The target is ribonuclease P protein subunit p14 from Pelobates fuscus, and the sequence shown may be only one domain of it. Whether any design described here really binds is unknown: the structures and the binding outcomes alike are computed from models of the complex, not measured.

Target sequence: MREQSNVPEPSSYERVVMKNFSEYHYMKIQLVFQEERIQLNAAQFKLLIVTALKTLHGEVGASFPLDLLKYDEKTLCAILRISSSGLVKLWTALTLLGQYQSRECAVRVIQTSPFLLALAGNSRELDLG

Starting binder sequence: HHHEEEEEERIIEEFLEDIKKLEKALERLIEKRKKALKSSGGGNKKKKKKEIFLLSLREQNARRNLEELYEILEEMFEEYRRRQ

In silico complex, binder last:
């Protein structure tokens, strides 16, 4: 019944999600190219990621709220925010991403967290890449 | 709550499918890295070294992602057992 009850018992998967509930997860990444001096502005960087999600997962991938919270054009380092339900899909898309505009690349996933401060509080990792 | 258990089973199956996809990707990345290492004495050494580095990053991502997924799956099975 509606939320009067203390005991709507969710499915096993939903219970695991609720134990670790956060509306969003944060991911610190760096895009690395085989060639040097490849530059992407913030819009291009976000489009690369959204395109990877859509290519791999179709419209489901395009439906996850995804935000680029911090981006450094010199190092290609970024902090992303995605809905918690989309974290695994995002990670899978980044894992499989190996080219951009016919240039070999890879994404280094530095850290994931349901808490933004865990990523930003270590300025050495952000600055030193 | 038999209907909820059937829905949970479908969710678990979808999760296992995602895991299998990543396991296959990891196997392919490992094979590509091994092949690149075997041919590392030829051609442009700097370009080849960078290629191996990129493959290693993708391999690391796949391993870490799978570890996270396995942990989630284990928690799902533990919760299922608690309800028995």
């Amino acid at each position: 019944m509606r939320e009067q009850s203390n005991v709507p018992e969710p499915s096993s998967y939903e219970r695991v999600v609720m134990k670790n509930f956060s509306e969003y997860h944060y991911m610190k990444i760096q895009l690395v190219f085989q060639e040097e001096r490849i530059q992407l502005n913030a819009a291009q960087f976000k489009l690369l990621i959204v395109t990877a999600l859509k290519t791999l997962h179709g419209e489901v991938g395009a439906s996850f709220p995804l935000d680029l919270l911090k981006y450094d054009e010199k190092t290609l380092c970024a902090i992303l925010r995605i809905s918690s339900s989309g974290l695994v899909k995002l990670w899978t898309a980044l894992t499989l991403l190996g080219q951009y505009q016919s240039r070999e690349c890879a994404v280094r996933v530095i850290q994931t967290s349901p808490f933004l401060l865990a990523l930003a509080g270590n300025s050495r990792e952000l600055d030193l890449g | 709550h038999h209907h909820e258990e059937e829905e949970e089973e479908r969710i678990i199956e979808e999760f296992l499918e995602d895991i299998k996809k990543l396991e296959k990707a990891l196997e392919r990345l490992i094979e590509k890295r091994k092949k690149a290492l075997k041919s590392s004495g030829g051609g442009n050494k700097k370009k080849k070294k960078k290629e191996i580095f990129l493959l290693s990053l993708r391999e690391q991502n796949a391993r870490r992602n799978l570890e996270e997924l396995y942990e989630i799956l284990e928690e799902m099975f533990e919760e299922y057992r608690r309800r028995q």

The starting design is a minibinder of 84 residues built from two long helices. Helix 2 supplies most of the interface. Its first half runs along the target's strands, where L54 packs on V32, Q34, E104, C105 and A106, and L57 packs on V32, A106 and R108. R58 reaches the backbone of the target's T95 and L96. Further along, N61, R64, N65 and E68 lie near the target helix that carries W91, and E79 pairs with the target's R15. Helix 1 adds E8 at the target's S11 and S12, F15 at Y13 and L22 at T92. This design is the first reference, and each mutant is compared with the best design so far.

It is through K50R that the binder is first modified, and its predicted affinity for the target rises. K50, early in helix 2, only packs on the target's Q34. R50 keeps that packing and adds side-chain hydrogen bonds to the backbone of F33 and Q34, while nearby K46 loses its salt bridge with the target's E36. Arginine can form more hydrogen bonds than lysine, which probably suits this exposed strand edge. K50R is carried forward as the new reference.

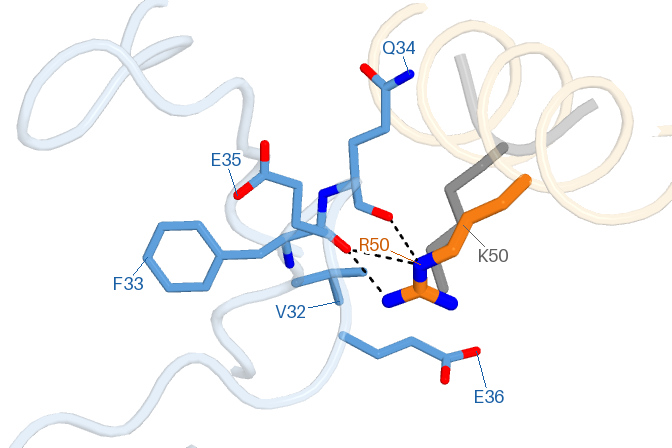
K50R beside target residues V32 to E36, with the old side chain in gray, the new one in orange and the target in blue. These views use one predicted model apiece and draw its polar contacts as dashes; a bond that most other predictions lack is treated as absent in the text.

A25V+L54E+R58K on the binder: predicted binding is far down vs. the reference. In the reference, A25 on helix 1 sits just within reach of the target's L96, L54 fills a largely nonpolar patch around V32, C105 and A106, and R58 packs on A106. The model finds no dependable arrangement for the mutant, so its new contacts cannot be read. A charged E54 in that patch is a likely contributor, but the three edits are not separated. The reference stays.

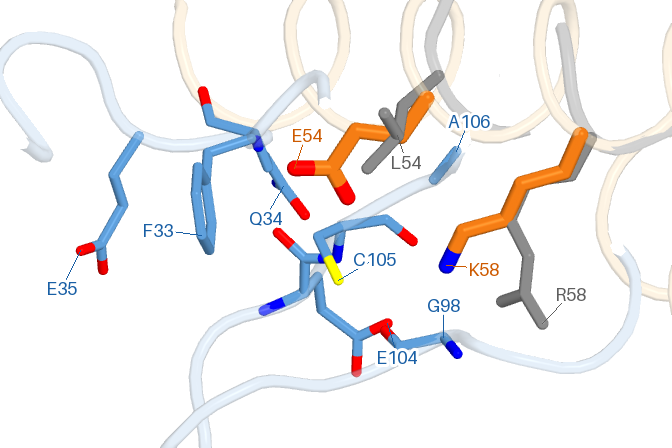
L54E and R58K laid onto the earlier design's pose, near target residues F33 to E36, G98 and E104 to A106.

Here E8S+K21Y+E75W lowers predicted binding. E8 packs on the target's S11 and S12 and hydrogen-bonds to S12, and S8 has no lasting contact. Y21 gains packing on the target's L56 and L96, and W75 adds Y13 to the V16 contact that E75 already has. The binder also shifts, and F15 loses its packing on Y13. The new aromatic contacts apparently do not repay what is lost, though no single edit can be blamed. The reference is unchanged.

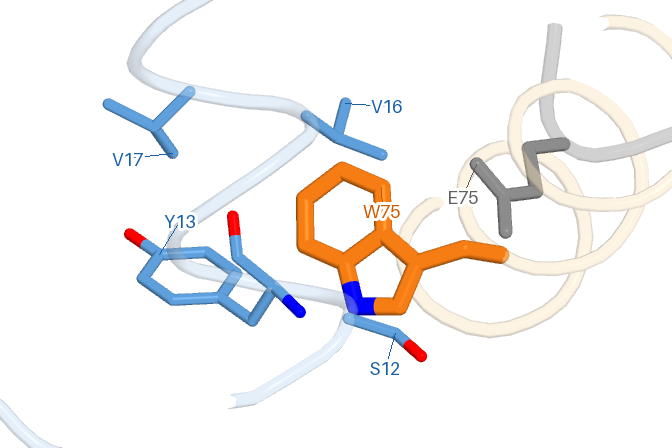
E75W beside target residues S12, Y13, V16 and V17.

If you make N65L in this binder, predicted binding to the target stays about where it is. N65, midway along helix 2, packs on the target's W91 and hydrogen-bonds to T95. L65 gives up that bond and packs on both W91 and T92. A nonpolar contact seems to replace a polar one at no clear gain or cost. The reference keeps N65.

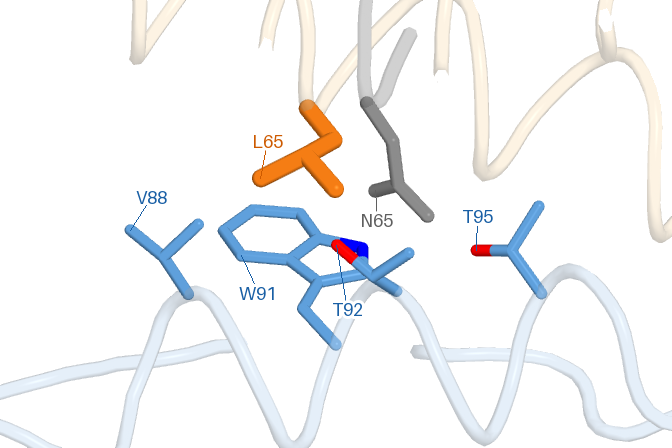
N65L beside target residues V88, W91, T92 and T95.

It is through D18H+L22Y+N65W that the binder is modified next, and its predicted affinity falls. On helix 1, D18 gives up a salt bridge with the target's K89, and H18 instead packs on V88 and T92 and hydrogen-bonds to T92. Y22 keeps T92 and L96 and trades packing on T95 for a hydrogen bond. On helix 2, W65 touches V88, W91 and T92. Meanwhile L54 loses C105 and A106, and E68 loses W91. The bulkier side chains may disturb their neighbors, but the edits are not told apart. The reference stays.

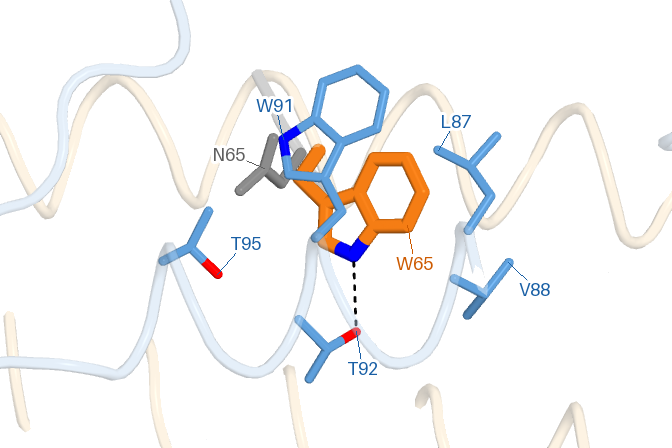
N65W beside target residues L87, V88, W91, T92 and T95.

L57I+N65L+E68F on the binder: predicted binding is up vs. the reference. All three lie on helix 2. I57 keeps L57's packing on the target's V32 and R108 and adds A106. L65 again exchanges the T95 hydrogen bond for packing on W91 and T92. E68 packs on W91 alone, whereas F68 spans L87, V88 and W91. An aromatic ring plausibly suits that nonpolar surface better than a charge does. N65L alone was neutral, so the gain may rest on the other two edits or on the combination. All three are carried forward.

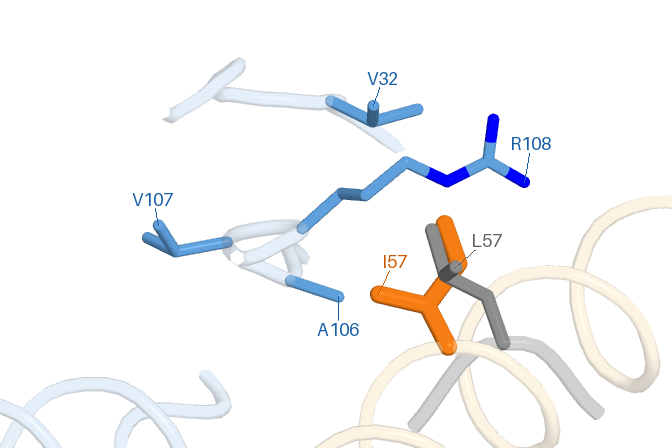
L57I beside target residues V32, A106, V107 and R108.

Here L22K+E51L+R58K keeps predicted binding about steady. L22 no longer has a lasting contact in the reference, and K22 only grazes the target's V88 and T92. L51, like E51, makes slight contact with Q34. K58 retains the packing on A106 and still hydrogen-bonds to the target's backbone, at T95 and L97 rather than T95 and L96. Since lysine keeps the positive charge and a long reach, it may stand in for arginine here. The reference is unchanged.

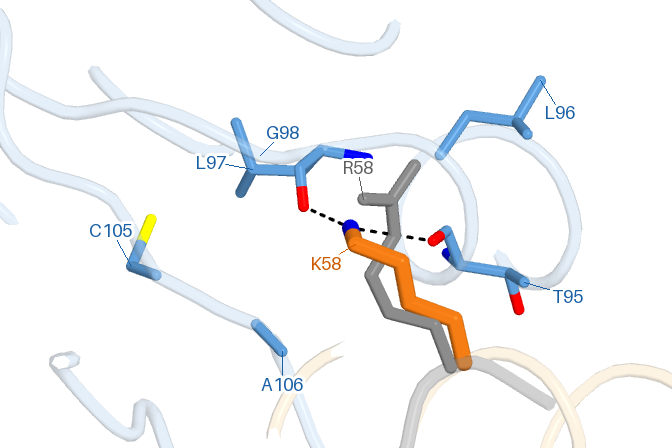
R58K beside target residues T95 to G98, C105 and A106.

If you make A25E in this binder, predicted binding to the target stays put. A25, on helix 1, makes only marginal contact with the target's L96, and E25 packs on it more fully. The extra contact brings no visible benefit, perhaps because a charged side chain gains little against leucine. The reference keeps A25.

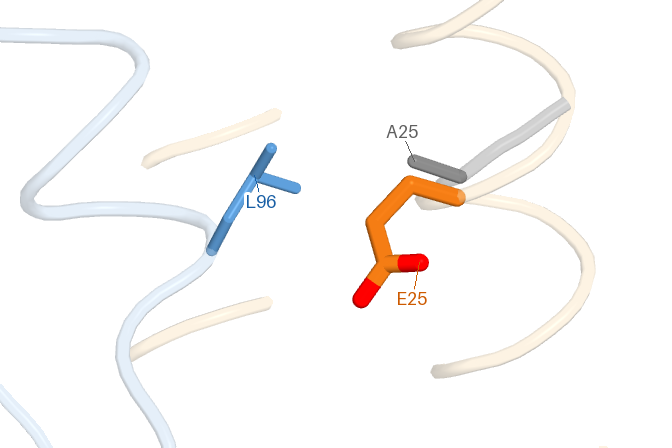
A25E beside target residue L96.

It is through L54F that the binder is modified now, and its predicted affinity falls. L54 packs on the target's V32, F33, Q34, E104, C105 and A106. F54 loses V32 and Q34. Around it, R50 swaps its hydrogen bonds to the backbone of F33 and Q34 for salt bridges with E35 and E104, and K47 loses its backbone hydrogen bond to Q34. As this edit stands alone, the drop belongs to it, and the larger ring probably fits less well than leucine. The reference keeps L54.

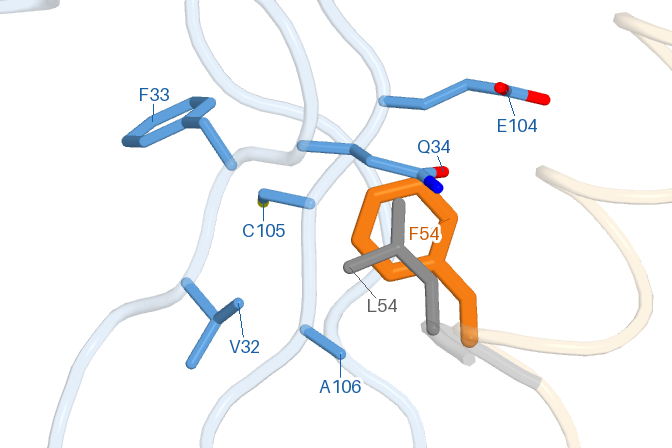
L54F beside target residues V32, F33, Q34 and E104 to A106.

R83V on the binder: predicted binding is about flat vs. the reference. R83, near the end of helix 2, sits close to the target's R15, which carries the same charge. V83 removes that clash of charges but makes no lasting contact of its own. The repulsion seemingly costs little at this edge of the interface. R83 remains in the reference.

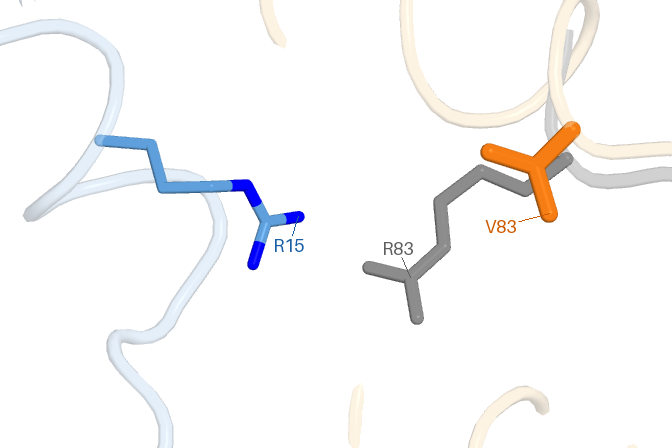
R83V beside target residue R15.

Here L54Q+R64D+E75Y lowers predicted binding by a large margin. Q54 hydrogen-bonds to the backbone of the target's V32 and F33 but packs only on Q34, C105 and A106. D64 loses R64's hydrogen bonds to the backbone of V109 and I110, and Y75 loses E75's packing on V16. E8 also drops its contacts with S12 and R15. A polar side chain at position 54 probably gives up useful nonpolar contact, but the edits' shares are unknown. The reference stays.

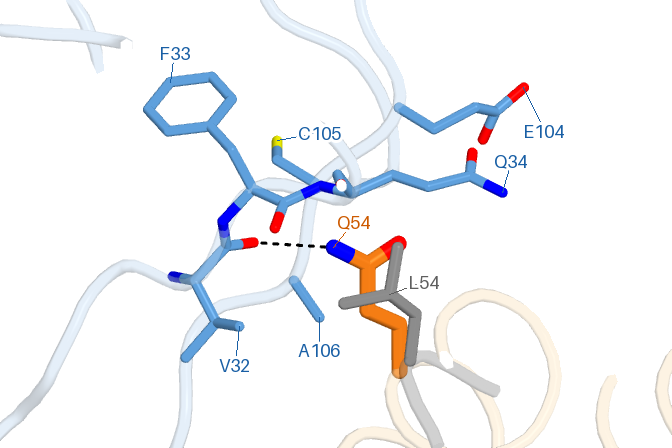
L54Q beside target residues V32, F33, Q34 and E104 to A106.

If you make E8H+I11Y+K47Q in this binder, predicted binding to the target stays about the same. E8 loses its hydrogen bond to S12 and its salt bridge with R15, leaving H8 only slightly in touch with R15. Y11 loses I11's packing on S11. Q47 keeps the hydrogen bond to Q34, as expected when the binder's backbone makes it. These helix 1 contacts look dispensable in this setting, although D18 regains its salt bridge with K89 and may compensate. The reference is unchanged.

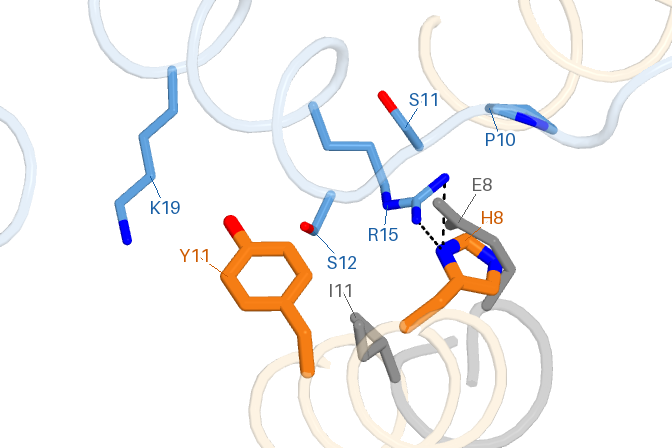
E8H and I11Y beside target residues P10, S11, S12, R15 and K19.

It is through D18F+E51R+R64G that the binder is modified, and its predicted affinity rises. D18 has no lasting contact in the reference, while F18 packs on the target's V88 and T92. R51 gains a salt bridge with E104, and its backbone hydrogen-bonds to Q34. G64 gives up R64's hydrogen bonds to the backbone of V109 and I110. The new nonpolar contact and the charge pairing may together outweigh that loss, but no edit is isolated. All three are carried forward.

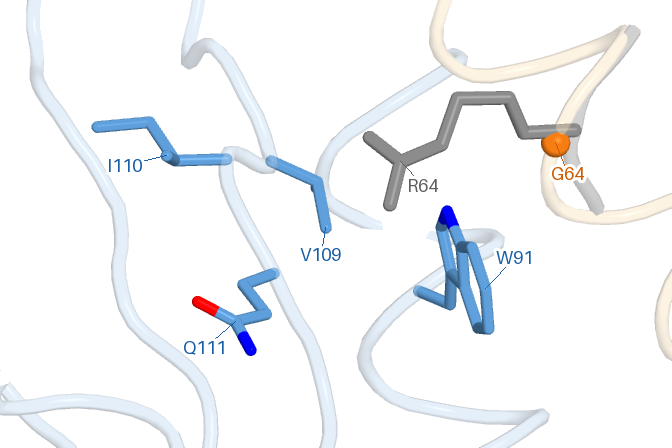
R64G beside target residues W91 and V109 to Q111.

L29F+E31R+F53Y on the binder: predicted binding is about flat vs. the reference. On helix 1, F29 gains packing on the target's T95, and R31 touches nothing lasting, as E31 did before it. On helix 2, F53 only brushes V32 and R108, whereas Y53 packs on V32 and hydrogen-bonds to R108. R58 loses its packing on G98. The contacts do not show why the gains count for so little. The reference stays.

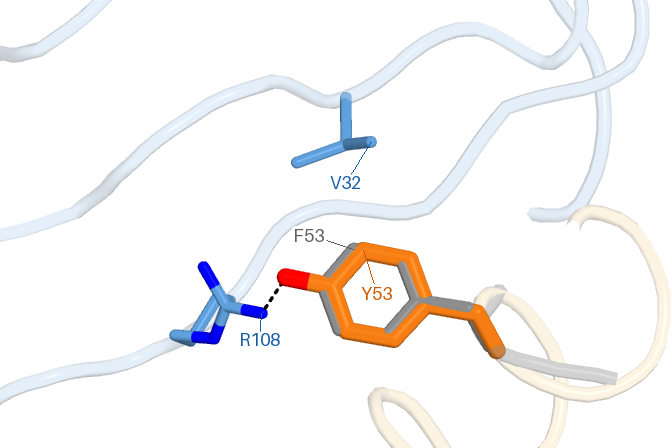
F53Y beside target residues V32 and R108.

Here K46M+L54N+L65F lowers predicted binding by a large margin. M46 loses K46's slight contact with the target's E36. N54 keeps only A106 of the six residues L54 packs on. F65 retains W91 and T92 and adds V88. R50 and R58 also lose hydrogen bonds to the target's backbone. The short, polar N54 is a plausible main cause, though the edits come together. The reference is unchanged.

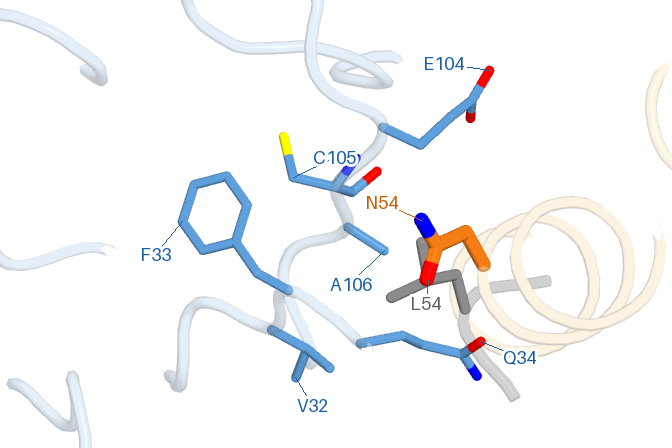
L54N beside target residues V32, F33, Q34 and E104 to A106.

If you make G64I+L65S+I72L in this binder, predicted binding to the target goes down. I64 packs on W91, where G64 has only slight contact. S65 replaces nonpolar packing on W91 and T92 with hydrogen bonds to W91 and T95. L72 packs on Y13 and V16 just as I72 does. R58 loses its hydrogen bonds to the backbone of T95 and L96, and E8 its salt bridge with R15. Those losses may explain the drop, but not which edit causes it. The reference stands.

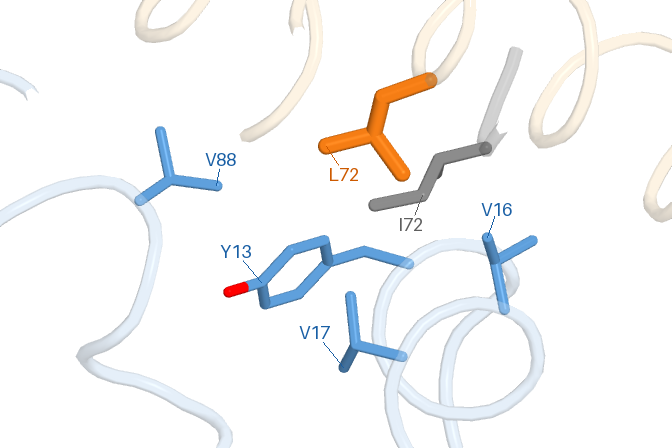
I72L beside target residues Y13, V16, V17 and V88.

The best design overall is therefore the one that joins K50R, L57I+N65L+E68F and D18F+E51R+R64G, and it is predicted to bind far better than the start.

Final binder sequence: HHHEEEEEERIIEEFLEFIKKLEKALERLIEKRKKALKSSGGGNKKKKKRRIFLLSIREQNARGLLEFLYEILEEMFEEYRRRQ

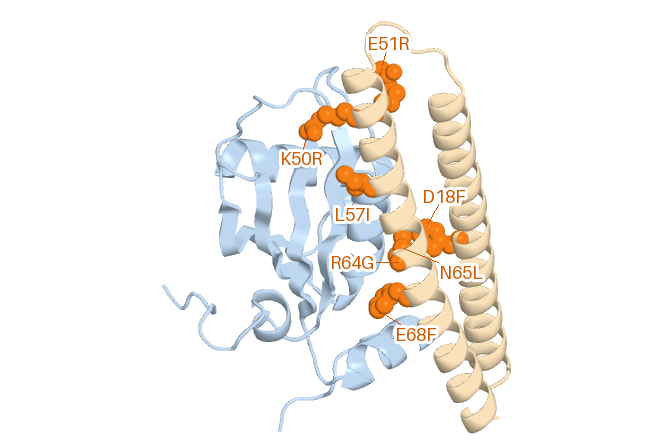
The whole final complex, with the target in pale blue, the binder in pale orange and the side chains that differ from the start as orange spheres.

What this target wants, as far as the predictions go, is a nonpolar core on helix 2 framed by well-placed positive charge. Position 54 is the clearest case: leucine covers the patch from V32 to Q34 and E104 to A106. Phenylalanine alone is predicted to weaken binding, and the mutants carrying glutamate, glutamine or asparagine fall far, though always with other edits. Isoleucine at 57 serves the neighboring V32, A106 and R108.

At the target's strand edge, the predictions favor arginine at 50, the one gain traced to a single edit. Arginine at 51 can pair with E104, but it is tested only in company. Position 58 needs a long, positively charged side chain to reach the backbone near T95. Lysine appears in one neutral mutant and in one that falls far, so arginine is the safer choice.

Around W91 and V88, the favored design has leucine at 65 and phenylalanine at 68 and 18. Leucine at 65 is neutral by itself, while tryptophan, phenylalanine and serine there all occur in mutants that fall. The benefit of phenylalanine at 68 and 18 is likely but not isolated.

The edges seem more forgiving: A25E and R83V change little, and E8 can be replaced in one neutral mutant, though another that loses it does worse. The predictions advise against polar or oversized side chains at 54, and against counting a new contact as a gain when neighboring ones are lost.